# Fitting a nanobody to a YdhG-like protein

The surface this nanobody covers is a patch of helices and adjoining loops on a bacterial YdhG-like domain-containing protein, where glutamates and glutamines mix with nonpolar side chains. However plausible they look, the structures and binding effects described here are computed, not measured.

Target sequence: MTPFESSEVKAVFNQYSPQCKEALLTIRQLIIDTSAELTPHEKLVENLKWNQPTYTAKAGTPIRIGIFEETKIALFFHCQTTLIEQFRELFTDTLVFSKNRAIVMDPTKPLPINDLKLCIQMGLTYHSS

Starting nanobody: EVQLLESGGGEVQPGGSLRLSCAASGFTFSDYEMSWYRQAPGKQREWVSTIDRGGTTYYAESVKGRFTISRDNAKNTLYLQMSSLRAEDTAVYYCAAKILVRLGGRRRGKIVFLYWGQGTLVTVKP

In silico complex, binder last:
Amino acid sequence: MTPFESSEVKAVFNQYSPQCKEALLTIRQLIIDTSAELTPHEKLVENLKWNQPTYTAKAGTPIRIGIFEETKIALFFHCQTTLIEQFRELFTDTLVFSKNRAIVMDPTKPLPINDLKLCIQMGLTYHSS
Amino acid sequence: EVQLLESGGGEVQPGGSLRLSCAASGFTFSDYEMSWYRQAPGKQREWVSTIDRGGTTYYAESVKGRFTISRDNAKNTLYLQMSSLRAEDTAVYYCAAKILVRLGGRRRGKIVFLYWGQGTLVTVKP
Repeated sequence: MTPFESSEVKAVFNQYSPQCKEALLTIRQLIIDTSAELTPHEKLVENLKWNQPTYTAKAGTPIRIGIFEETKIALFFHCQTTLIEQFRELFTDTLVFSKNRAIVMDPTKPLPINDLKLCIQMGLTYHSS
Repeated sequence: EVQLLESGGGEVQPGGSLRLSCAASGFTFSDYEMSWYRQAPGKQREWVSTIDRGGTTYYAESVKGRFTISRDNAKNTLYLQMSSLRAEDTAVYYCAAKILVRLGGRRRGKIVFLYWGQGTLVTVKP
């Protein structure tokens, strides 16, 4: 697991329930690994927005992760992007979405890692031509 | 069909030099960024260098100043000039292409595919 550089982000992860924490740490590592594969020469920025861990690549749009409706987890994308619309077209039977802003998951079930990796990639490269 | 074929690996003394080549086919070479990665025995594959379609170069800190990436778009060939080689540079070196595929459908998107060559072995003698 990649160590935290920010004590504030680490503290937020430590406040999650054990199941949510485990799932969100898995998603965190997936974001970090995807960024390293796609843009190894650029630093991925990890910080907080609205008390949610937030991941930003230079060529992308911020990806936030956190709790959704108390018991679920989500990846959040900026509502001005077309990302959720694109994800719906690609993953209609495998992912659950909320409005134009979130992929929603049950932390007690296996995470759809391959589908999430593609969504993360699209977010991290959103502004690249 | 995307194909990447590395060559130029071999054995070299510490402090020596090698030039790796990667012949590319099956895509418009000049449109995409190209990279070198390497994998030492028992270790994870690590990024070495990237050159974008505009010719801007990037290097991992461990090779900066010793390695030079370049491309010849007329010959569809990527190069890595390695100098001041050290034992820790011993690895299989891979050419990689990041090819953007635009998705069809009502809401068009894009996915980046990473294609790899078979690799060429570089051994720096102890």

Residues are numbered sequentially along each chain, not by an antibody scheme. At the start, the binder's framework residues Tyr37 and Trp47, with Tyr58 in CDR2, meet the target between Glu37 and His41. The long CDR3 loop touches that stretch too, and reaches target Gln86, Leu90 and the region from Leu118 to Ser128.

Each candidate is made from the current lead, the best design so far, and compared with it. All mutations are in the binder.

## 1. R107V

Is R107V predicted to improve on the starting design?

No, the two are roughly equal. In CDR3, Arg107 only grazes target Gln86. Valine rests against target Glu85 and Gln86 and makes a backbone hydrogen bond to Glu89. The added contacts bring no clear predicted gain, so the starting design remains the lead.

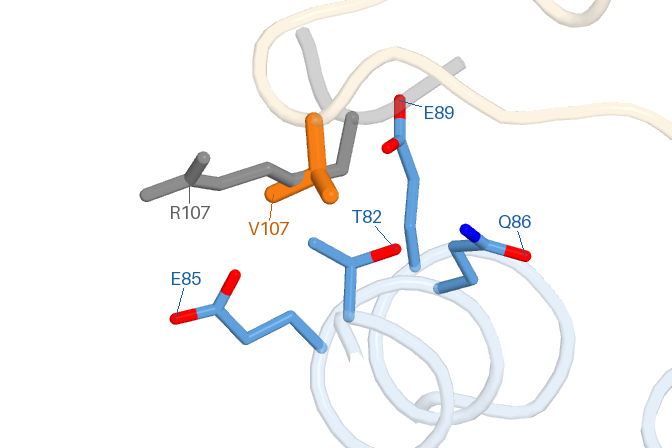
R107V beside target Thr82, Glu85, Gln86 and Glu89, with the old side chain gray, the new one orange and target residues blue. Each close-up shows one of several predicted models, with close polar atoms joined by dashes; the text goes by what most predictions agree on, which may be fewer bonds.

## 2. R106K and G109Y

Would R106K with G109Y be a step backward for this binder?

No, the prediction is more like standing still. Lysine at CDR3 position 106 loses arginine's faint contact with target Glu89. Gly109 only brushes target Gln86, whereas tyrosine lies across Gln86, Glu89, Leu90 and Met122. The binder's Leu103 meanwhile loses its packing against target Leu90, so gains and losses may cancel. Neither mutation is kept.

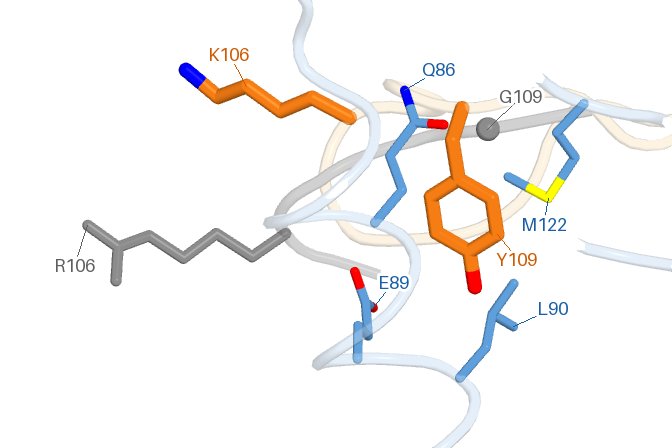
G109Y and R106K, with target Gln86, Glu89, Leu90 and Met122.

## 3. L103I and G109P

Is L103I with G109P a candidate you would regret ordering?

Probably; predicted binding gets worse. In the lead's CDR3, Leu103 sits against target Leu90 and Gly109 lies near target Gln86. The candidate cannot be placed reliably, so its contacts are unknown. Proline restricts the backbone and isoleucine branches closer to it than leucine does; either could disturb the loop.

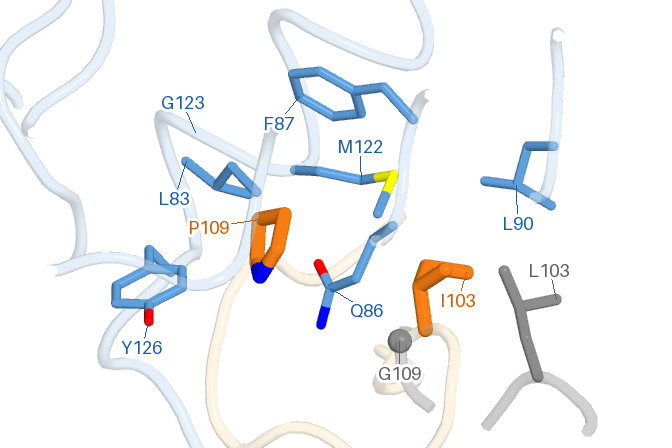
G109P and L103I laid onto the lead's pose, with target Leu83, Gln86, Phe87, Leu90, Met122, Gly123 and Tyr126.

## 4. R106H

R106H: good idea or bad idea for binding?

Neither, really; predicted binding holds steady. The binder trades a glancing contact with target Glu89 for one with Gln86. Together with the lysine in candidate 2, this suggests that position 106 contributes little in this lead. Arginine stays.

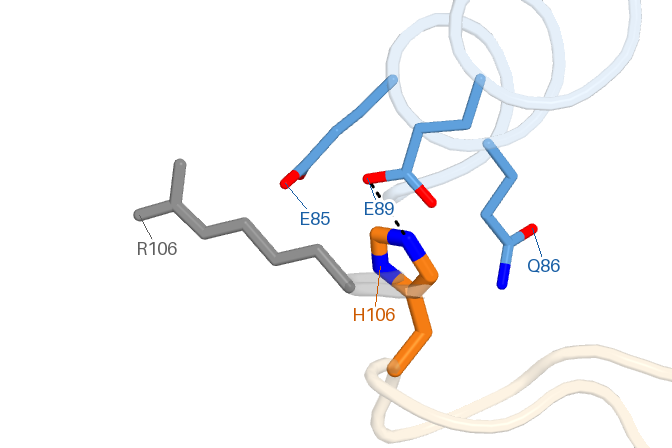
R106H, with the old binder laid onto the new pose, near target Glu85, Gln86 and Glu89.

## 5. L114G

In terms of predicted binding, is L114G an improvement or a regression?

A large regression. Leu114, late in CDR3, leans on target Glu37, and with glycine there the complex has no dependable model. Removing the side chain probably costs that packing and may also loosen the base of the loop.

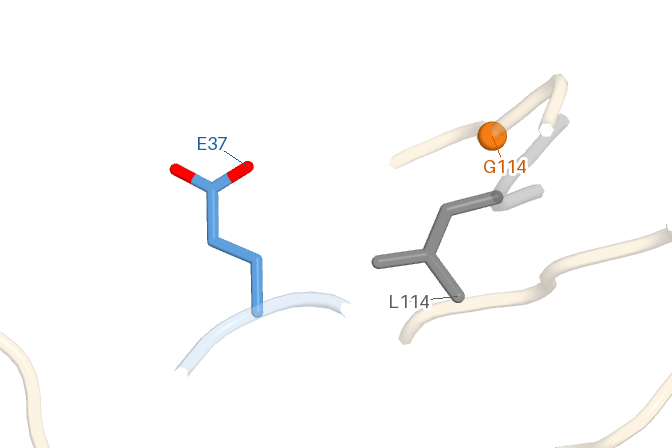
L114G beside target Glu37.

## 6. K110T

What is the verdict on K110T: a help, a hindrance or neither?

A hindrance to predicted binding. Lys110 in CDR3 hydrogen-bonds to the backbone of target Tyr126 and Ser128. The candidate's placement is uncertain, but threonine is plausibly too short to reach the carbonyl oxygens available to lysine's charged tip.

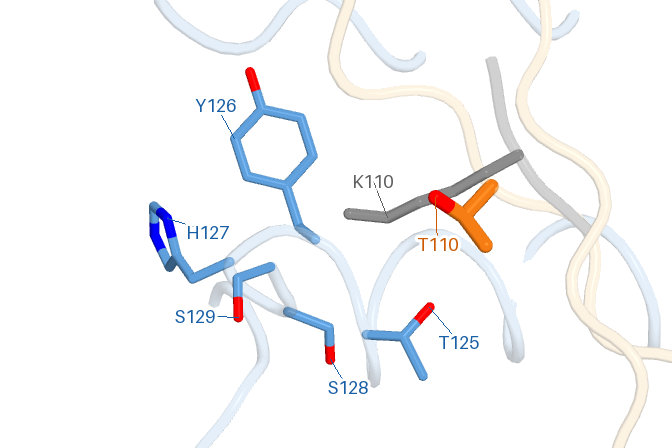
K110T with target Thr125, Tyr126, His127, Ser128 and Ser129.

## 7. V112Y

Is V112Y predicted to be an improvement on the current lead?

Yes, an improvement. Val112 in CDR3 touches target Leu38 and forms a backbone hydrogen bond to Gln121. Tyrosine keeps that bond and packs against target Thr125 instead, so its larger ring appears to reach useful surface a turn further along the helix. This candidate becomes the lead.

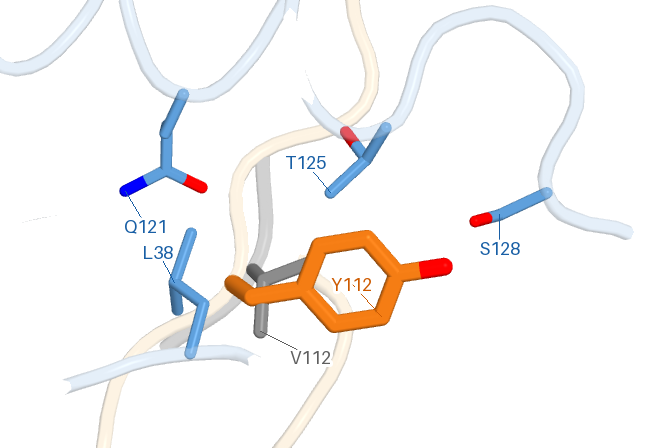
V112Y among target Leu38, Gln121, Thr125 and Ser128.

## 8. I111D and Y112F

Would I111D with Y112F set the binder back?

Yes, predicted binding worsens sharply. In the current lead's CDR3, Ile111 rests on target Met122 and Tyr112 on target Thr125. No trustworthy arrangement emerges for the candidate. Putting a charged aspartate against a nonpolar patch is a likely cost, but its effect cannot be separated from the loss of the tyrosine hydroxyl.

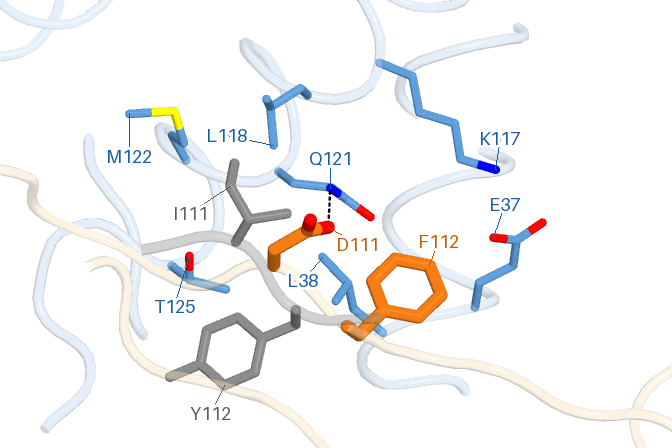
Y112F and I111D, with target Glu37, Leu38, Lys117, Leu118, Gln121, Met122 and Thr125.

## 9. Y58R

Would you regret ordering Y58R?

Probably; binding is predicted to be far worse. Tyr58 in CDR2 lies against His41 in a target loop, and the arginine candidate cannot be positioned with confidence. A flexible, charged side chain may be a poor substitute for an aromatic ring beside this histidine.

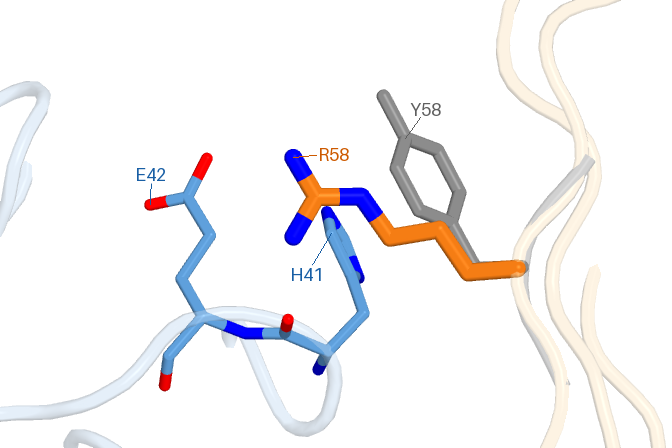
Y58R laid onto the lead's pose, with target His41 and Glu42.

## 10. K98T and I111L

K98T with I111L: good idea or bad idea?

A bad idea by the prediction, in which binding drops steeply. Lys98, early in CDR3, packs against target Leu38 and hydrogen-bonds to its backbone, while the binder's Ile111 meets target Met122. The new contacts are too uncertain to read. Threonine may lack the reach and leucine may fit differently, but neither is tested alone.

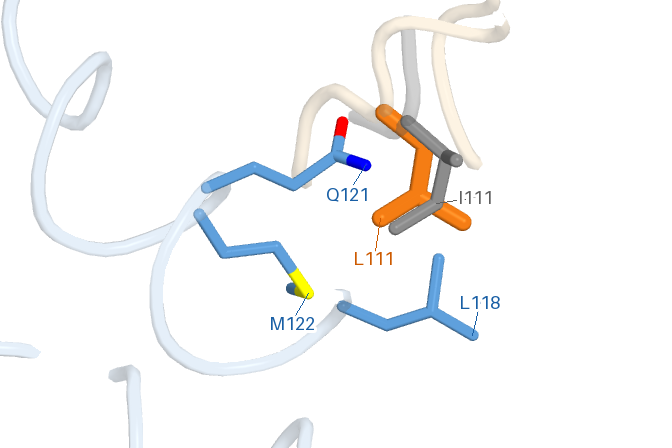
I111L with target Leu118, Gln121 and Met122.

## 11. Y58N

Is Y58N an improvement or a regression relative to the current lead?

A predicted regression. Asparagine does not keep tyrosine's contact with target His41, and the binder shifts. Its Lys98 gains a hydrogen bond to the backbone of target Glu37 but stops packing against Leu38. Its Lys110 trades a bond to target Ser128 for a backbone bond to Thr125. Its Arg108 settles on target Tyr126, while its Arg107 loses a backbone bond to target Gln86. The new contacts apparently cannot make up for those lost.

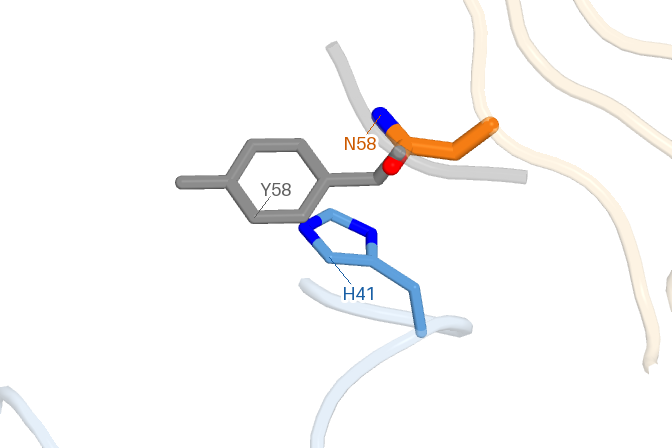
Y58N beside target His41.

## 12. I111F

Is I111F a help, a hindrance or neither for binding?

It is predicted to be a hindrance. Phenylalanine keeps isoleucine's contact with target Met122 and adds Leu118. Elsewhere, however, the binder loses the packing of Lys98 against target Leu38 and the backbone bond from Arg107 to target Gln86. The ring suits a nonpolar patch chemically, but its bulk may nudge the rest of CDR3 out of place.

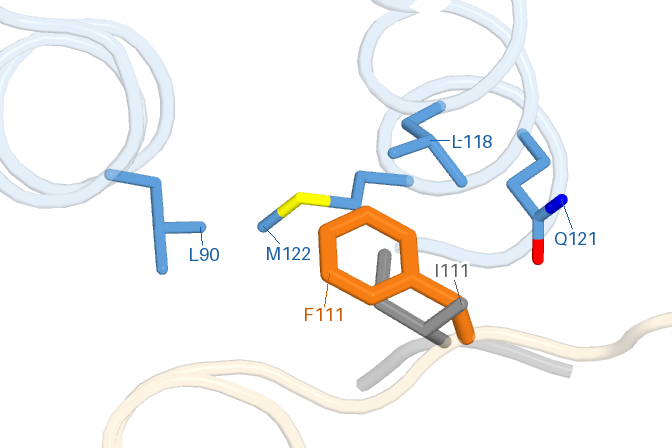
I111F among target Leu90, Leu118, Gln121 and Met122.

## 13. Y58Q

Is Y58Q expected to bind better than the current lead?

No, it is a large predicted step backward. Glutamine replaces the ring that meets target His41, and no reliable pose results. Arginine, asparagine and glutamine can all form hydrogen bonds, so tyrosine's advantage probably lies in its flat aromatic face.

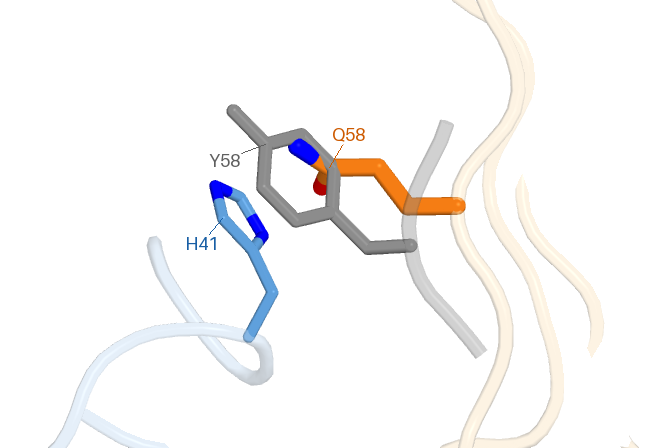
Y58Q beside target His41.

## 14. G105P and R107L

Would G105P with R107L be a step backward?

No, a predicted step forward. In CDR3, Gly105 has no lasting target contact, whereas proline nestles against target Glu89. In the lead, Arg107 packs and forms a salt bridge with target Glu85, and makes a backbone bond to Gln86. Leucine gives all this up, but the binder's Arg106 and Arg108 now form salt bridges with target Glu85, and Arg108 also rests on target Gln86.

Proline may stiffen the loop so that these arginines face the acidic helix, although the credit belongs to the pair. Both mutations are carried forward.

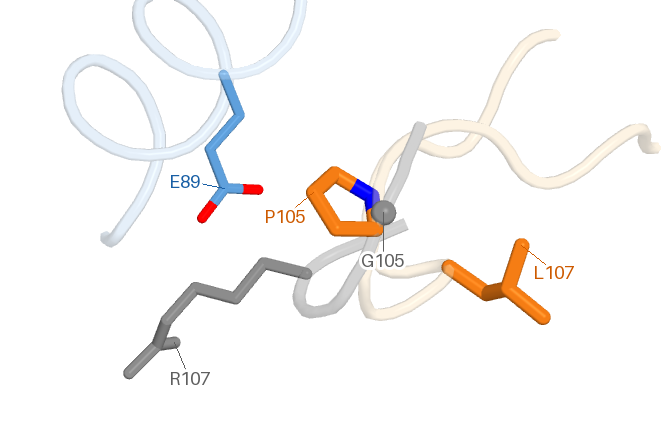
R107L and G105P, with the old binder laid onto the new pose, near target Glu89.

## 15. L107W and G109S

Is L107W with G109S something you would regret ordering?

No, it improves predicted binding. Gly109 offers a backbone hydrogen bond to target Gln86; serine hydrogen-bonds to the same residue and also packs against target Leu90. The binder's Leu114 regains its contact with target Glu37. A small polar side chain seems to suit position 109, but serine is not tested alone. Neither leucine nor tryptophan at 107 holds a steady target contact, so contacts do not explain any part tryptophan plays. Both mutations join the lead.

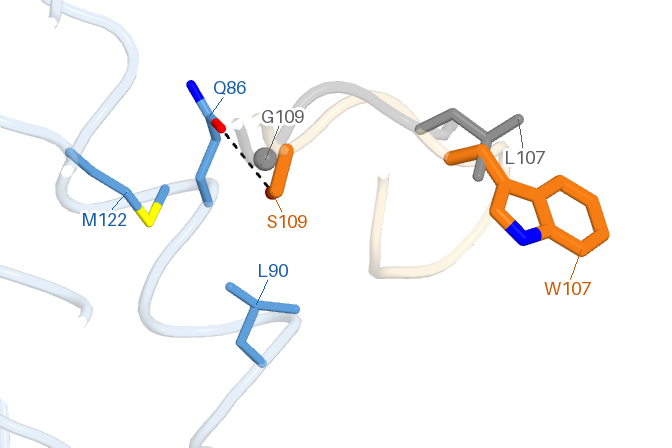
G109S and L107W, with target Gln86, Leu90 and Met122.

## 16. Y58T and L103F

Y58T with L103F: good idea or bad idea for binding?

A bad idea, with a large fall in predicted binding. Threonine loses tyrosine's contact with target His41, and phenylalanine loses leucine's light touch on target Leu90. The binder shifts, and its Lys98 and Ser109 no longer pack against target Leu38 and Leu90, respectively. This fits the other changes at position 58, though L103F may share the blame. The lead is unchanged.

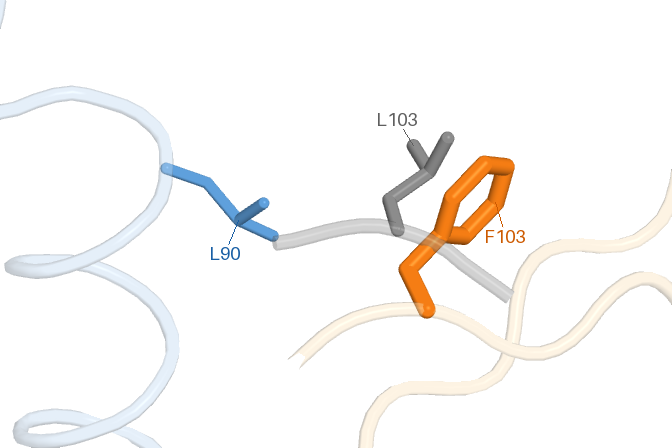
L103F beside target Leu90.

## What this target wants from a binder

The best design overall is candidate 15. It carries G105P, R107W, G109S and V112Y relative to the start, is predicted to bind far better, and has a confidently modelled interface.

Final nanobody: EVQLLESGGGEVQPGGSLRLSCAASGFTFSDYEMSWYRQAPGKQREWVSTIDRGGTTYYAESVKGRFTISRDNAKNTLYLQMSSLRAEDTAVYYCAAKILVRLGPRWRSKIYFLYWGQGTLVTVKP

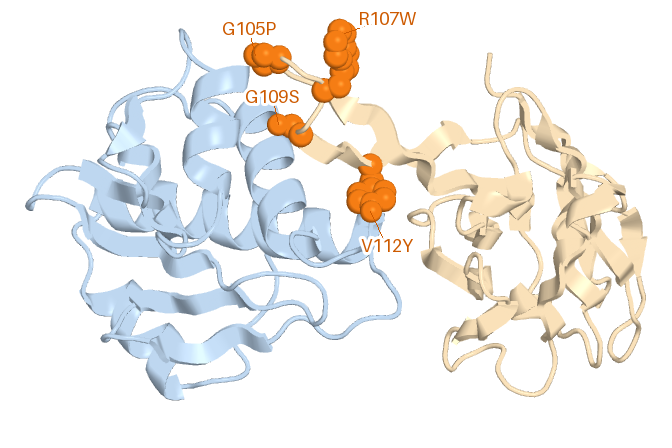
The whole final complex, with the target pale blue, the binder pale orange and side chains that differ from the start as orange spheres.

Along target Glu37 to His41, the predictions favor keeping the binder's aromatic Tyr58 against His41 and its nonpolar Leu114 against Glu37 and Leu38. The binder's Tyr37, Trp47 and Lys98 also hold this stretch, though none is varied alone.

Along target Leu118 to Ser128, they favor a moderately sized nonpolar side chain at binder position 111, as in isoleucine, followed by tyrosine at 112 to cover target Gln121 and Thr125. The binder's long Lys110 reaches the target backbone.

At the acidic helix bearing target Glu85 and Glu89, they favor a loop with Pro105, Trp107 and Ser109, each introduced in a pair of mutations, with the binder's Arg108 supplying salt bridges.

The predictions argue against polar, nonaromatic replacements at binder position 58, glycine at 114, threonine at 110 and phenylalanine at 111. Aspartate at 111 and proline at 109 are suspect, but appear only alongside other mutations. Extra contact at one position is no guarantee of better predicted binding, especially when the loop loses its hold elsewhere.